# Side-chain replacements in a minibinder against MreB

The target is the rod shape-determining protein MreB from Campylobacterota.

Target sequence: MLSMFKTQIFYVKIRENSFNIKCIDSGENIVLDAKTPFSSKRLLIGEFEVAEKLLRSGFKKLIKGFIAPIAVKHPLELVDDKLSGVEEKIFREIALSAGARKVKLWLGDELTDQELLSV

Starting binder sequence: SNAEEELKEELEAGNPEFSESEVKELANAIQELINYLKRERKRAKKSGDKKLARKYKRKVRKLKKIKKEFPHKSPKEQEKLMLKVAKVFND

The two are predicted to dock like this:
């Protein structure tokens, strides 16, 4: 299929006030450190609008075709072994609002490229 | 180079005819683009940006027409329709 019409997969690792986004298809990676904080001491996403705007800027840099990406979100800090329902909704809504067409959430060890293709 | 130019290069290098499965996959991809632009229109309306909302409405209308026509066109016309998708996206 034509590359401009293929779905990209973005692996989004989230740390305090930072997004690390890798496009699995190209291997391109960007790190976005927030100048205006979006995290608090207890919440990885404390400021929805700040996080959404930063993530959207990252997606705009990495999107190469016409199709909105699938985002695999992997919070790495300030989360327990499982997400609360509220946390899950916030992580999904930020990525959808930033431009993803589908969002998958992951908790656990960092995923390899091969594991991301099977998610 | 921009997305339209990359698409032109891919079309020139590849098979001149889309297979039945490729036609189906491309039609589905156009639908996903329509869905994305509908969400962007909603965001523009919510923020009060009427000019941007109308822009997305026009793009959705054009893409719906392309999706409807695409499976029924000759291979050469199908290529032109894919280039038109790129133009609509970039406008």
């Amino acid at each position: 299929m034509l590359s401009m019409f293929k779905t990209q997969i973005f692996y989004v690792k989230i740390r305090e006030n930072s997004f690390n986004i890798k496009c699995i298809d190209s291997g391109e990676n960007i790190v976005l450190d927030a100048k205006t904080p979006f995290s608090s001491k207890r919440l990885l996403i404390g400021e929805f609008e700040v996080a959404e705007k930063l993530l959207r800027s990252g997606f705009k840099k990495l999107i190469k075709g016409f199709i909105a990406p699938i985002a695999v979100k992997h919070p790495l800090e300030l989360v327990d072994d499982k997400l609360s329902g509220v946390e899950e909704k916030i992580f999904r809504e930020i990525a959808l609002s930033a431009g993803a067409r589908k969002v998958k959430l992951w908790l656990g060890d960092e995923l390899t490229d091969q594991e991301l293709l099977s998610v | 180079s921009n997305a339209e130019e990359e698409l032109k290069e891919e079309l020139e290098a590849g098979n001149p005819e889309f297979s039945e499965s490729e036609v189906k996959e491309l039609a589905n991809a156009i639908q996903e683009l329509i869905n994305y632009l509908k969400r962007e229109r909603k965001r523009a309306k919510k923020s009060g940006d009427k000019k941007l909302a109308r822009k997305y409405k026009r793009k959705v209308r054009k893409l719906k027409k392309i999706k409807k026509e695409f499976p029924h066109k000759s291979p050469k016309e199908q290529e032109k329709l894919m280039l038109k998708v790129a133009k609509v996206f970039n406008d």

All structures and changes in binding described here are computed, not measured.

## 1. Arginine 39 to phenylalanine

The arginine 39 to phenylalanine variant is predicted to bind about as tightly as the incumbent, here the starting binder, which is retained. In binder helix 2, Arg39 only grazes target Ala100 and Arg101, and Phe39 makes no lasting contact. The salt bridge from binder Glu40 to target Arg56 also disappears, apparently at little cost.

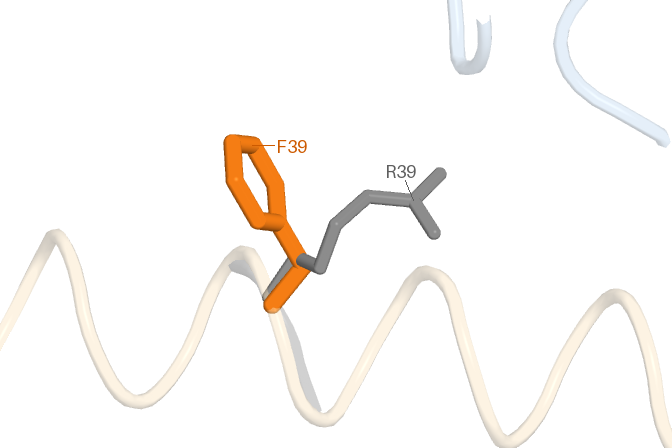
Arginine 39 to phenylalanine, with the old binder laid onto the new pose and no target residue near enough to draw; close-ups show old side chains in gray, new ones in orange and target residues in blue. The close-ups each come from a single predicted structure, whose polar contacts are dashed; only those that persist from model to model count as bonds in the text.

## 2. Glutamate 22 to leucine

According to the prediction, replacing glutamate 22 with leucine gives worse binding than the incumbent, and the change is dropped. Glu22, in binder helix 2, has no stable contact with the target, and the variant cannot be placed reliably. The contacts do not explain the decline.

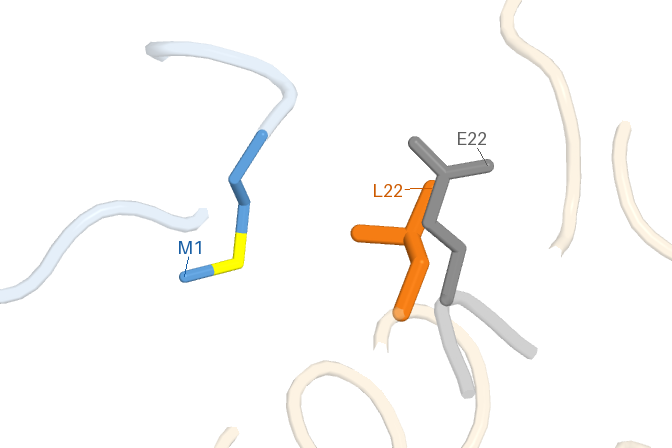
Glutamate 22 to leucine, shown with target Met1.

## 3. Methionine 82 to phenylalanine

For methionine 82 to phenylalanine, the computed effect on binding is strongly unfavorable, so the incumbent stays. Met82, in binder helix 4, rests against target Phe5, whereas the variant has no dependable binding position. A rigid ring may be too bulky for the space that methionine fills.

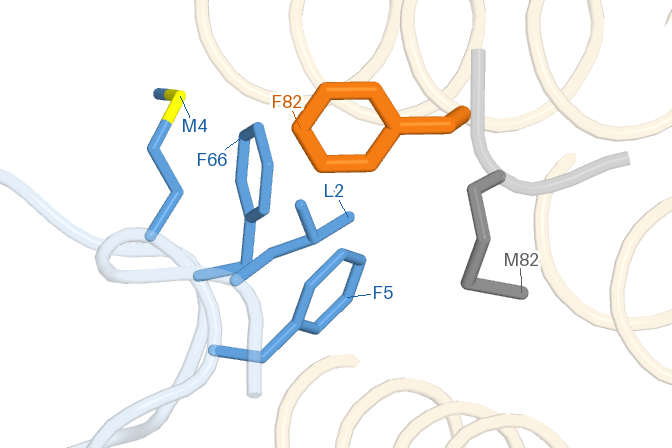
Methionine 82 to phenylalanine, shown with target Leu2, Met4, Phe5 and Phe66.

## 4. Glutamate 10 to leucine

Changing glutamate 10 to leucine pushes predicted binding sharply downward and is not kept. Glu10, in binder helix 1, lies against target Leu2 and Ser3 and hydrogen-bonds to both the side chain and backbone of Ser3. The variant's placement is uncertain. Leucine's side chain cannot form those bonds and may supply nothing to make up for them.

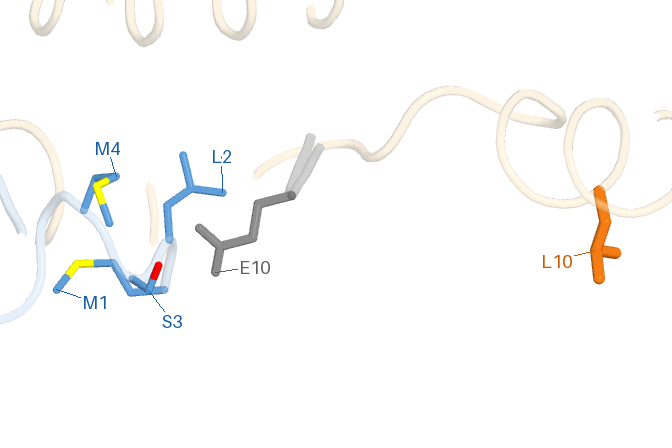
Glutamate 10 to leucine, laid onto the earlier pose, with target Met1, Leu2, Ser3 and Met4.

## 5. Glutamate 32 to lysine

With glutamate 32 changed to lysine, the binder is expected to bind more weakly than the incumbent, which is retained. Glu32, in binder helix 2, leans on target Arg101 and forms a salt bridge with it. No reliable pose emerges with lysine, plausibly because the charge reversal turns attraction into repulsion.

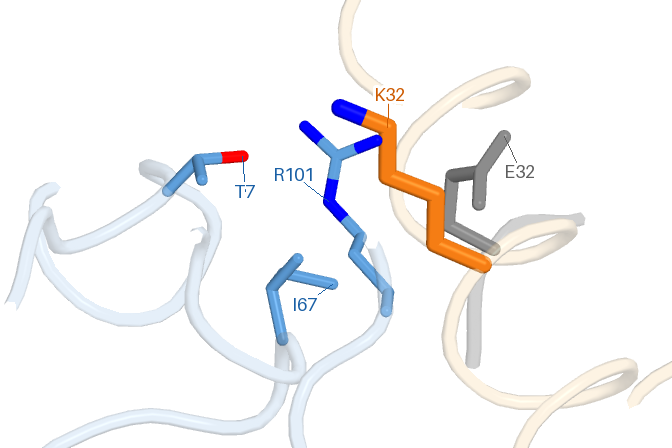
Glutamate 32 to lysine, laid onto the earlier pose, with target Thr7, Ile67 and Arg101.

## 6. Phenylalanine 18 to tyrosine

The phenylalanine 18 to tyrosine variant is judged worse than the incumbent in modelled binding and is set aside. Phe18 sits in a binder loop and touches target Leu2, while the variant's position on the target is unresolved. The added hydroxyl may be poorly accommodated in these nonpolar surroundings.

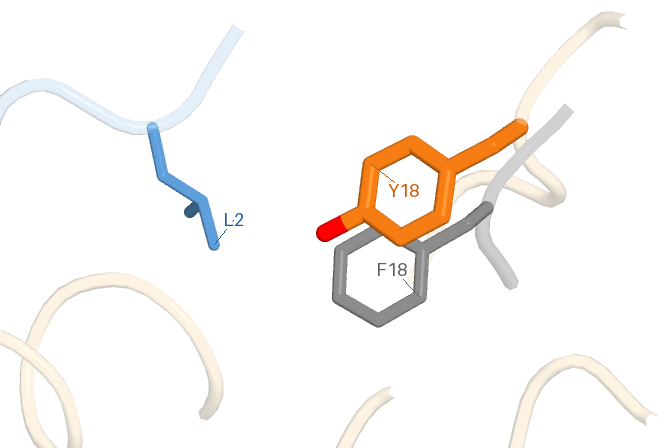
Phenylalanine 18 to tyrosine, shown with target Leu2.

## 7. Valine 85 to phenylalanine

The valine 85 to phenylalanine variant is predicted to bind less tightly than the incumbent and is not carried forward. Val85, in binder helix 4, contacts target Phe5, and the variant yields no trustworthy pose. As at position 82, a ring may crowd the space that receives Phe5.

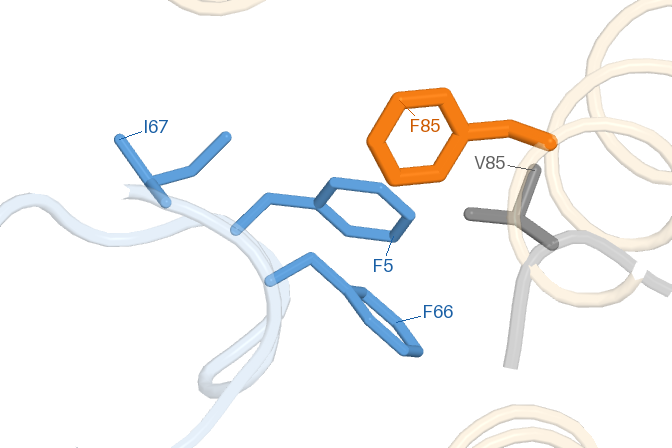
Valine 85 to phenylalanine, shown with target Phe5, Phe66 and Ile67.

## 8. Leucine 33 to isoleucine

According to the prediction, leucine 33 to isoleucine gives far better binding, and this design becomes the incumbent. In binder helix 2, Leu33 touches only target Phe66, whereas Ile33 reaches Phe5, Phe66 and Ile67. The two side chains are equal in size, so the gain probably comes from shape: branching nearer the backbone lets one residue meet two hydrophobic stretches of the target. The improvement comes although binder Tyr36 loses its packing against target Gly99 and binder Arg43 loses a hydrogen bond to target Ser97.

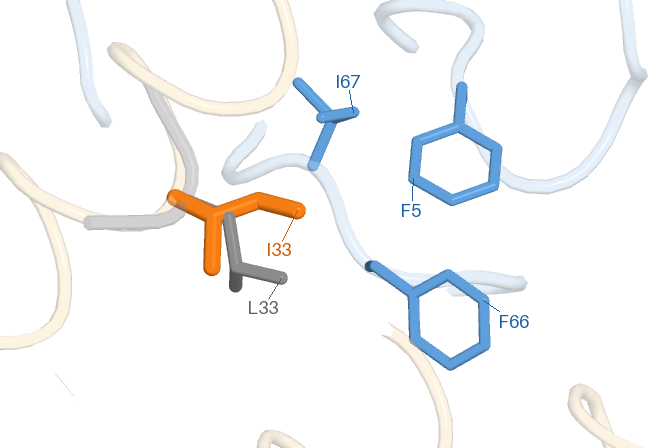
Leucine 33 to isoleucine, shown with target Phe5, Phe66 and Ile67.

## 9. Arginine 43 to histidine

For arginine 43 to histidine, the predicted effect on binding is unfavorable, and the Ile33 design remains the incumbent. Arg43, in binder helix 2, forms a salt bridge with target Glu52 and lies against target Arg56 despite their like charges. His43 holds no consistent contact. In this setting, the shorter, mostly neutral side chain seems to give up the bridge without a substitute.

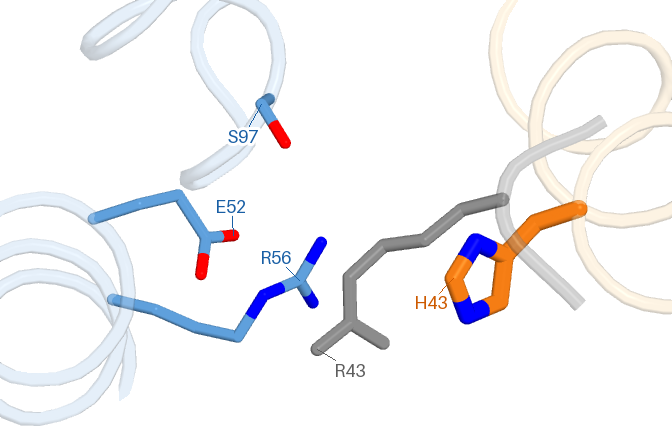
Arginine 43 to histidine, shown with target Glu52, Arg56 and Ser97.

## 10. Alanine 29 to valine

Replacing alanine 29 with valine drives computed binding steeply downward, so alanine stays. Ala29, in binder helix 2, sits against target Phe5, and the variant cannot be positioned with confidence. The fit there is probably too close for two additional methyl groups, and valine also favors helices less than alanine does.

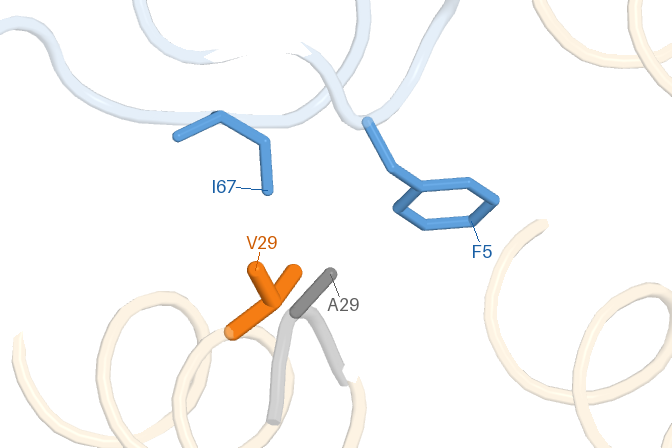
Alanine 29 to valine, shown with target Phe5 and Ile67.

## 11. Leucine 26 to tyrosine

With leucine 26 changed to tyrosine, the binder is expected to bind about as strongly as the incumbent, and the replacement is not adopted. Leu26, in binder helix 2, contacts target Met1 and Phe5. Tyr26 keeps both, touches target Leu2 and hydrogen-bonds to its backbone. Binder Phe18 meanwhile loses Leu2, so the gains and the loss may cancel.

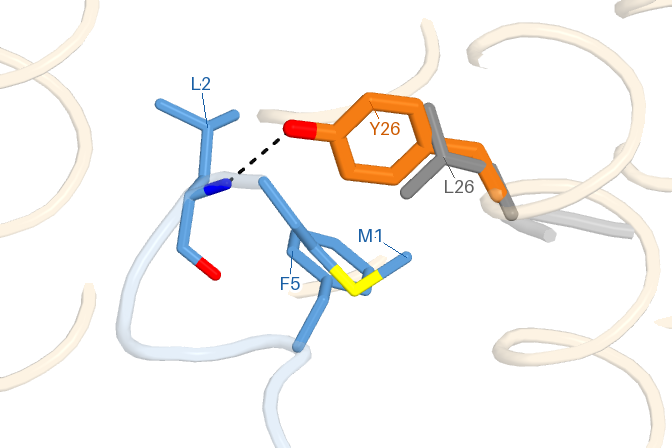
Leucine 26 to tyrosine, shown with target Met1, Leu2 and Phe5.

## 12. Glutamate 10 to tyrosine

The glutamate 10 to tyrosine variant is judged better in predicted binding and becomes the incumbent, with Ile33 retained. Tyr10 keeps the contact with target Leu2 but gives up glutamate's packing and hydrogen bonds with target Ser3, so those bonds appear dispensable. Elsewhere, binder Leu7 gains target Met4, while binder Glu6, Leu11 and Tyr36 lose target Met4, Leu2 and Ala68, respectively. A broad ring may cover Leu2 in a way that leucine at this position could not, although the contacts alone do not account for the gain.

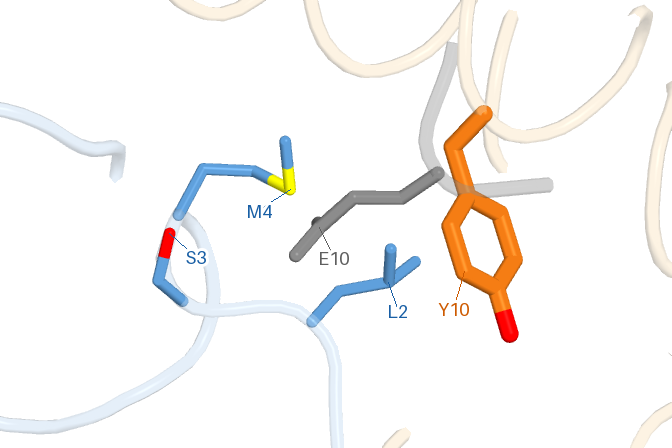
Glutamate 10 to tyrosine, shown with target Leu2, Ser3 and Met4.

## 13. Arginine 43 to glutamate

The arginine 43 to glutamate variant is predicted to bind far less tightly than the incumbent and is discarded. The salt bridge from binder Arg43 to target Glu52 is no longer possible, and no dependable pose results. Glutamate could in principle pair with target Arg56, but repulsion from Glu52 may dominate.

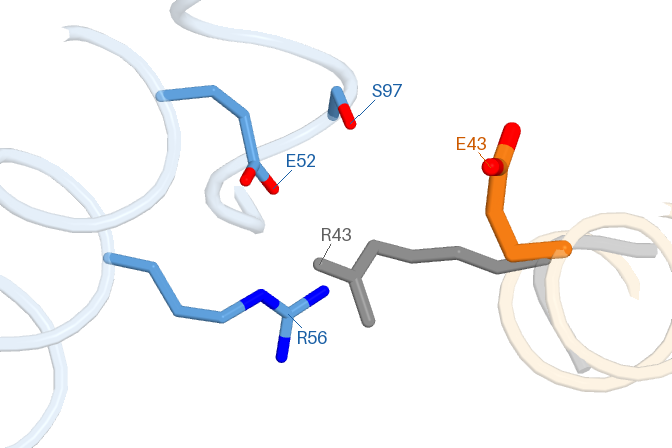
Arginine 43 to glutamate, laid onto the earlier pose, with target Glu52, Arg56 and Ser97.

## 14. Replacements at positions 4, 7, 25 and 26

This design combines glutamate 4 to aspartate, leucine 7 to isoleucine, glutamate 25 to alanine and leucine 26 to arginine. According to the prediction, it binds far worse than the incumbent, and none of the changes is kept.

In the incumbent's helix 1, Glu4 brushes target Phe66 and Leu7 rests on target Met4 and Phe5. In its helix 2, Glu25 contacts target Met1, and Leu26 contacts Met1 and Phe5. The variant's placement is unreliable. A charged Arg26 beside nonpolar residues is one possible cause, but the four effects cannot be separated.

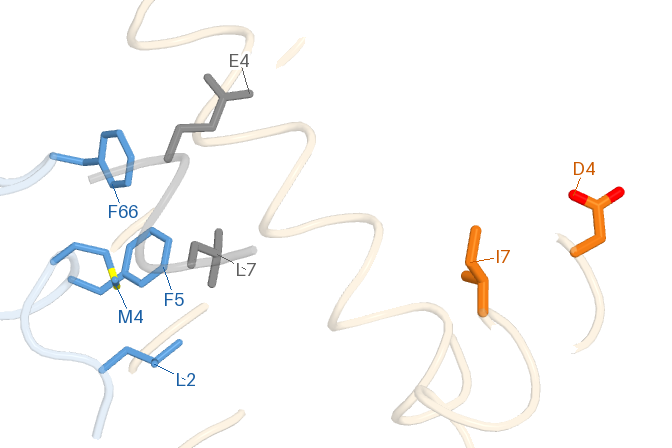
Leucine 7 to isoleucine and glutamate 4 to aspartate, laid onto the earlier pose, with target Leu2, Met4, Phe5 and Phe66.

## 15. Arginine 43 to histidine with Tyr10 present

For arginine 43 to histidine, now made in the design carrying Tyr10 and Ile33, the computed effect on binding is strongly unfavorable. The incumbent stands. Arg43 again bridges to target Glu52 and lies against target Arg56, while the histidine variant has no well-defined pose. Losing the bridge without compensation may again be responsible, but the contacts do not show why the penalty is larger here.

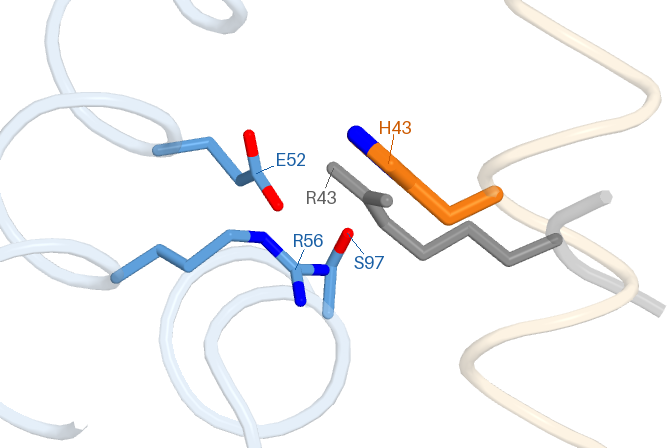
Arginine 43 to histidine, shown with target Glu52, Arg56 and Ser97.

## 16. Replacements at positions 3, 36, 43 and 82

This design combines alanine 3 to glutamine, tyrosine 36 to phenylalanine, arginine 43 to histidine and methionine 82 to leucine. Together they move predicted binding upward, and all four are kept.

In binder helix 1, Ala3 touches only target Phe66, whereas the longer Gln3 also reaches target Met4 and hydrogen-bonds to the backbone of target Lys64. In helix 2, Tyr36 only skims target Ala68 and Gly99, while Phe36, lacking the hydroxyl, settles against the nonpolar Phe66, Ile67 and Ala68. His43 exchanges the salt bridge with target Glu52 for a hydrogen bond and still lies against target Arg56. In helix 4, Leu82 preserves methionine's contact with target Phe5. Binder Leu7, Phe18 and Ile33 lose target Met4, Leu2 and Ile67, respectively.

No single replacement can be credited. Histidine alone lowers predicted binding in both earlier tests, so its partners may either help it fit or outweigh its cost.

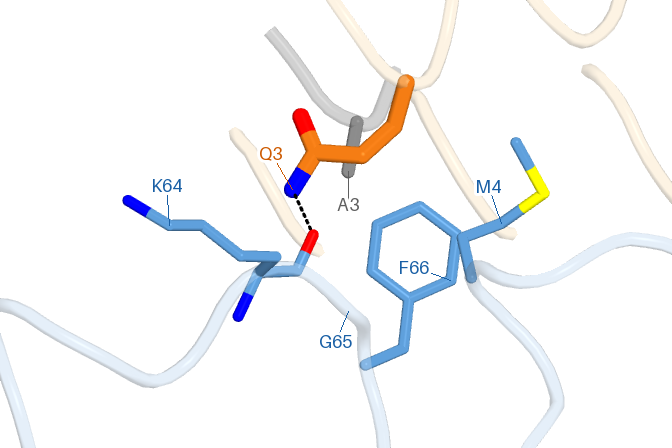
Alanine 3 to glutamine, shown with target Met4, Lys64, Gly65 and Phe66.

## The final design

The best design overall is that of section 16, which differs from the start by Gln3, Tyr10, Ile33, Phe36, His43 and Leu82. It is predicted to bind far better than the starting binder, and its interface is modelled with confidence.

Final binder sequence: SNQEEELKEYLEAGNPEFSESEVKELANAIQEIINFLKRERKHAKKSGDKKLARKYKRKVRKLKKIKKEFPHKSPKEQEKLLLKVAKVFND

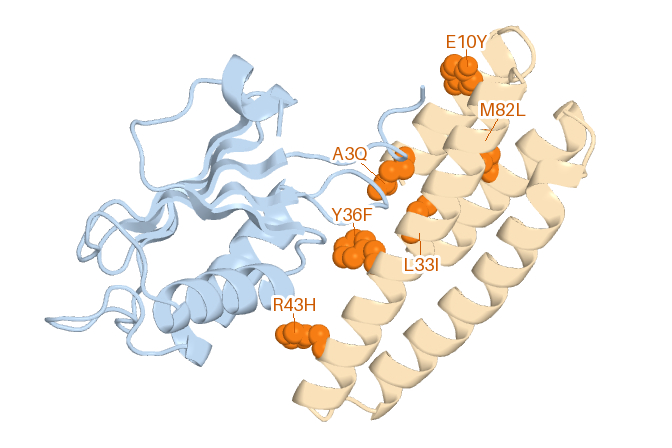
The final complex, with the target in pale blue, the binder in pale orange and side chains that differ from the start as orange spheres.

## What the target asks of a binder

The predictions favor closely fitted nonpolar side chains around two target segments, Met1 to Phe5 and Phe66 to Ala68. Binder Leu7, Leu26, Ala29, Ile33 and Leu82 surround target Phe5, while binder Gln3, Ile33, Phe36, Ala86 and Phe89 meet target Phe66. Isoleucine at 33 gives the largest predicted gain from one replacement, and position 29 appears to need a small residue. Beside target Leu2, position 10 favors tyrosine over glutamate, and position 26 accepts leucine or tyrosine. Gln3, Phe36 and Leu82 are supported only in combination.

Among the polar contacts, the predictions favor an acid at binder position 32, facing target Arg101, and a partner for target Glu52 at position 43. That partner is arginine, or histidine when accompanied by the other replacements of section 16. Binder Glu40 pairs with target Arg56, although that bridge seems less important.

The predictions disfavor extra bulk at binder positions 29, 82 and 85, charge reversal at 32 or 43, tyrosine at 18, and leucine at 10 or 22.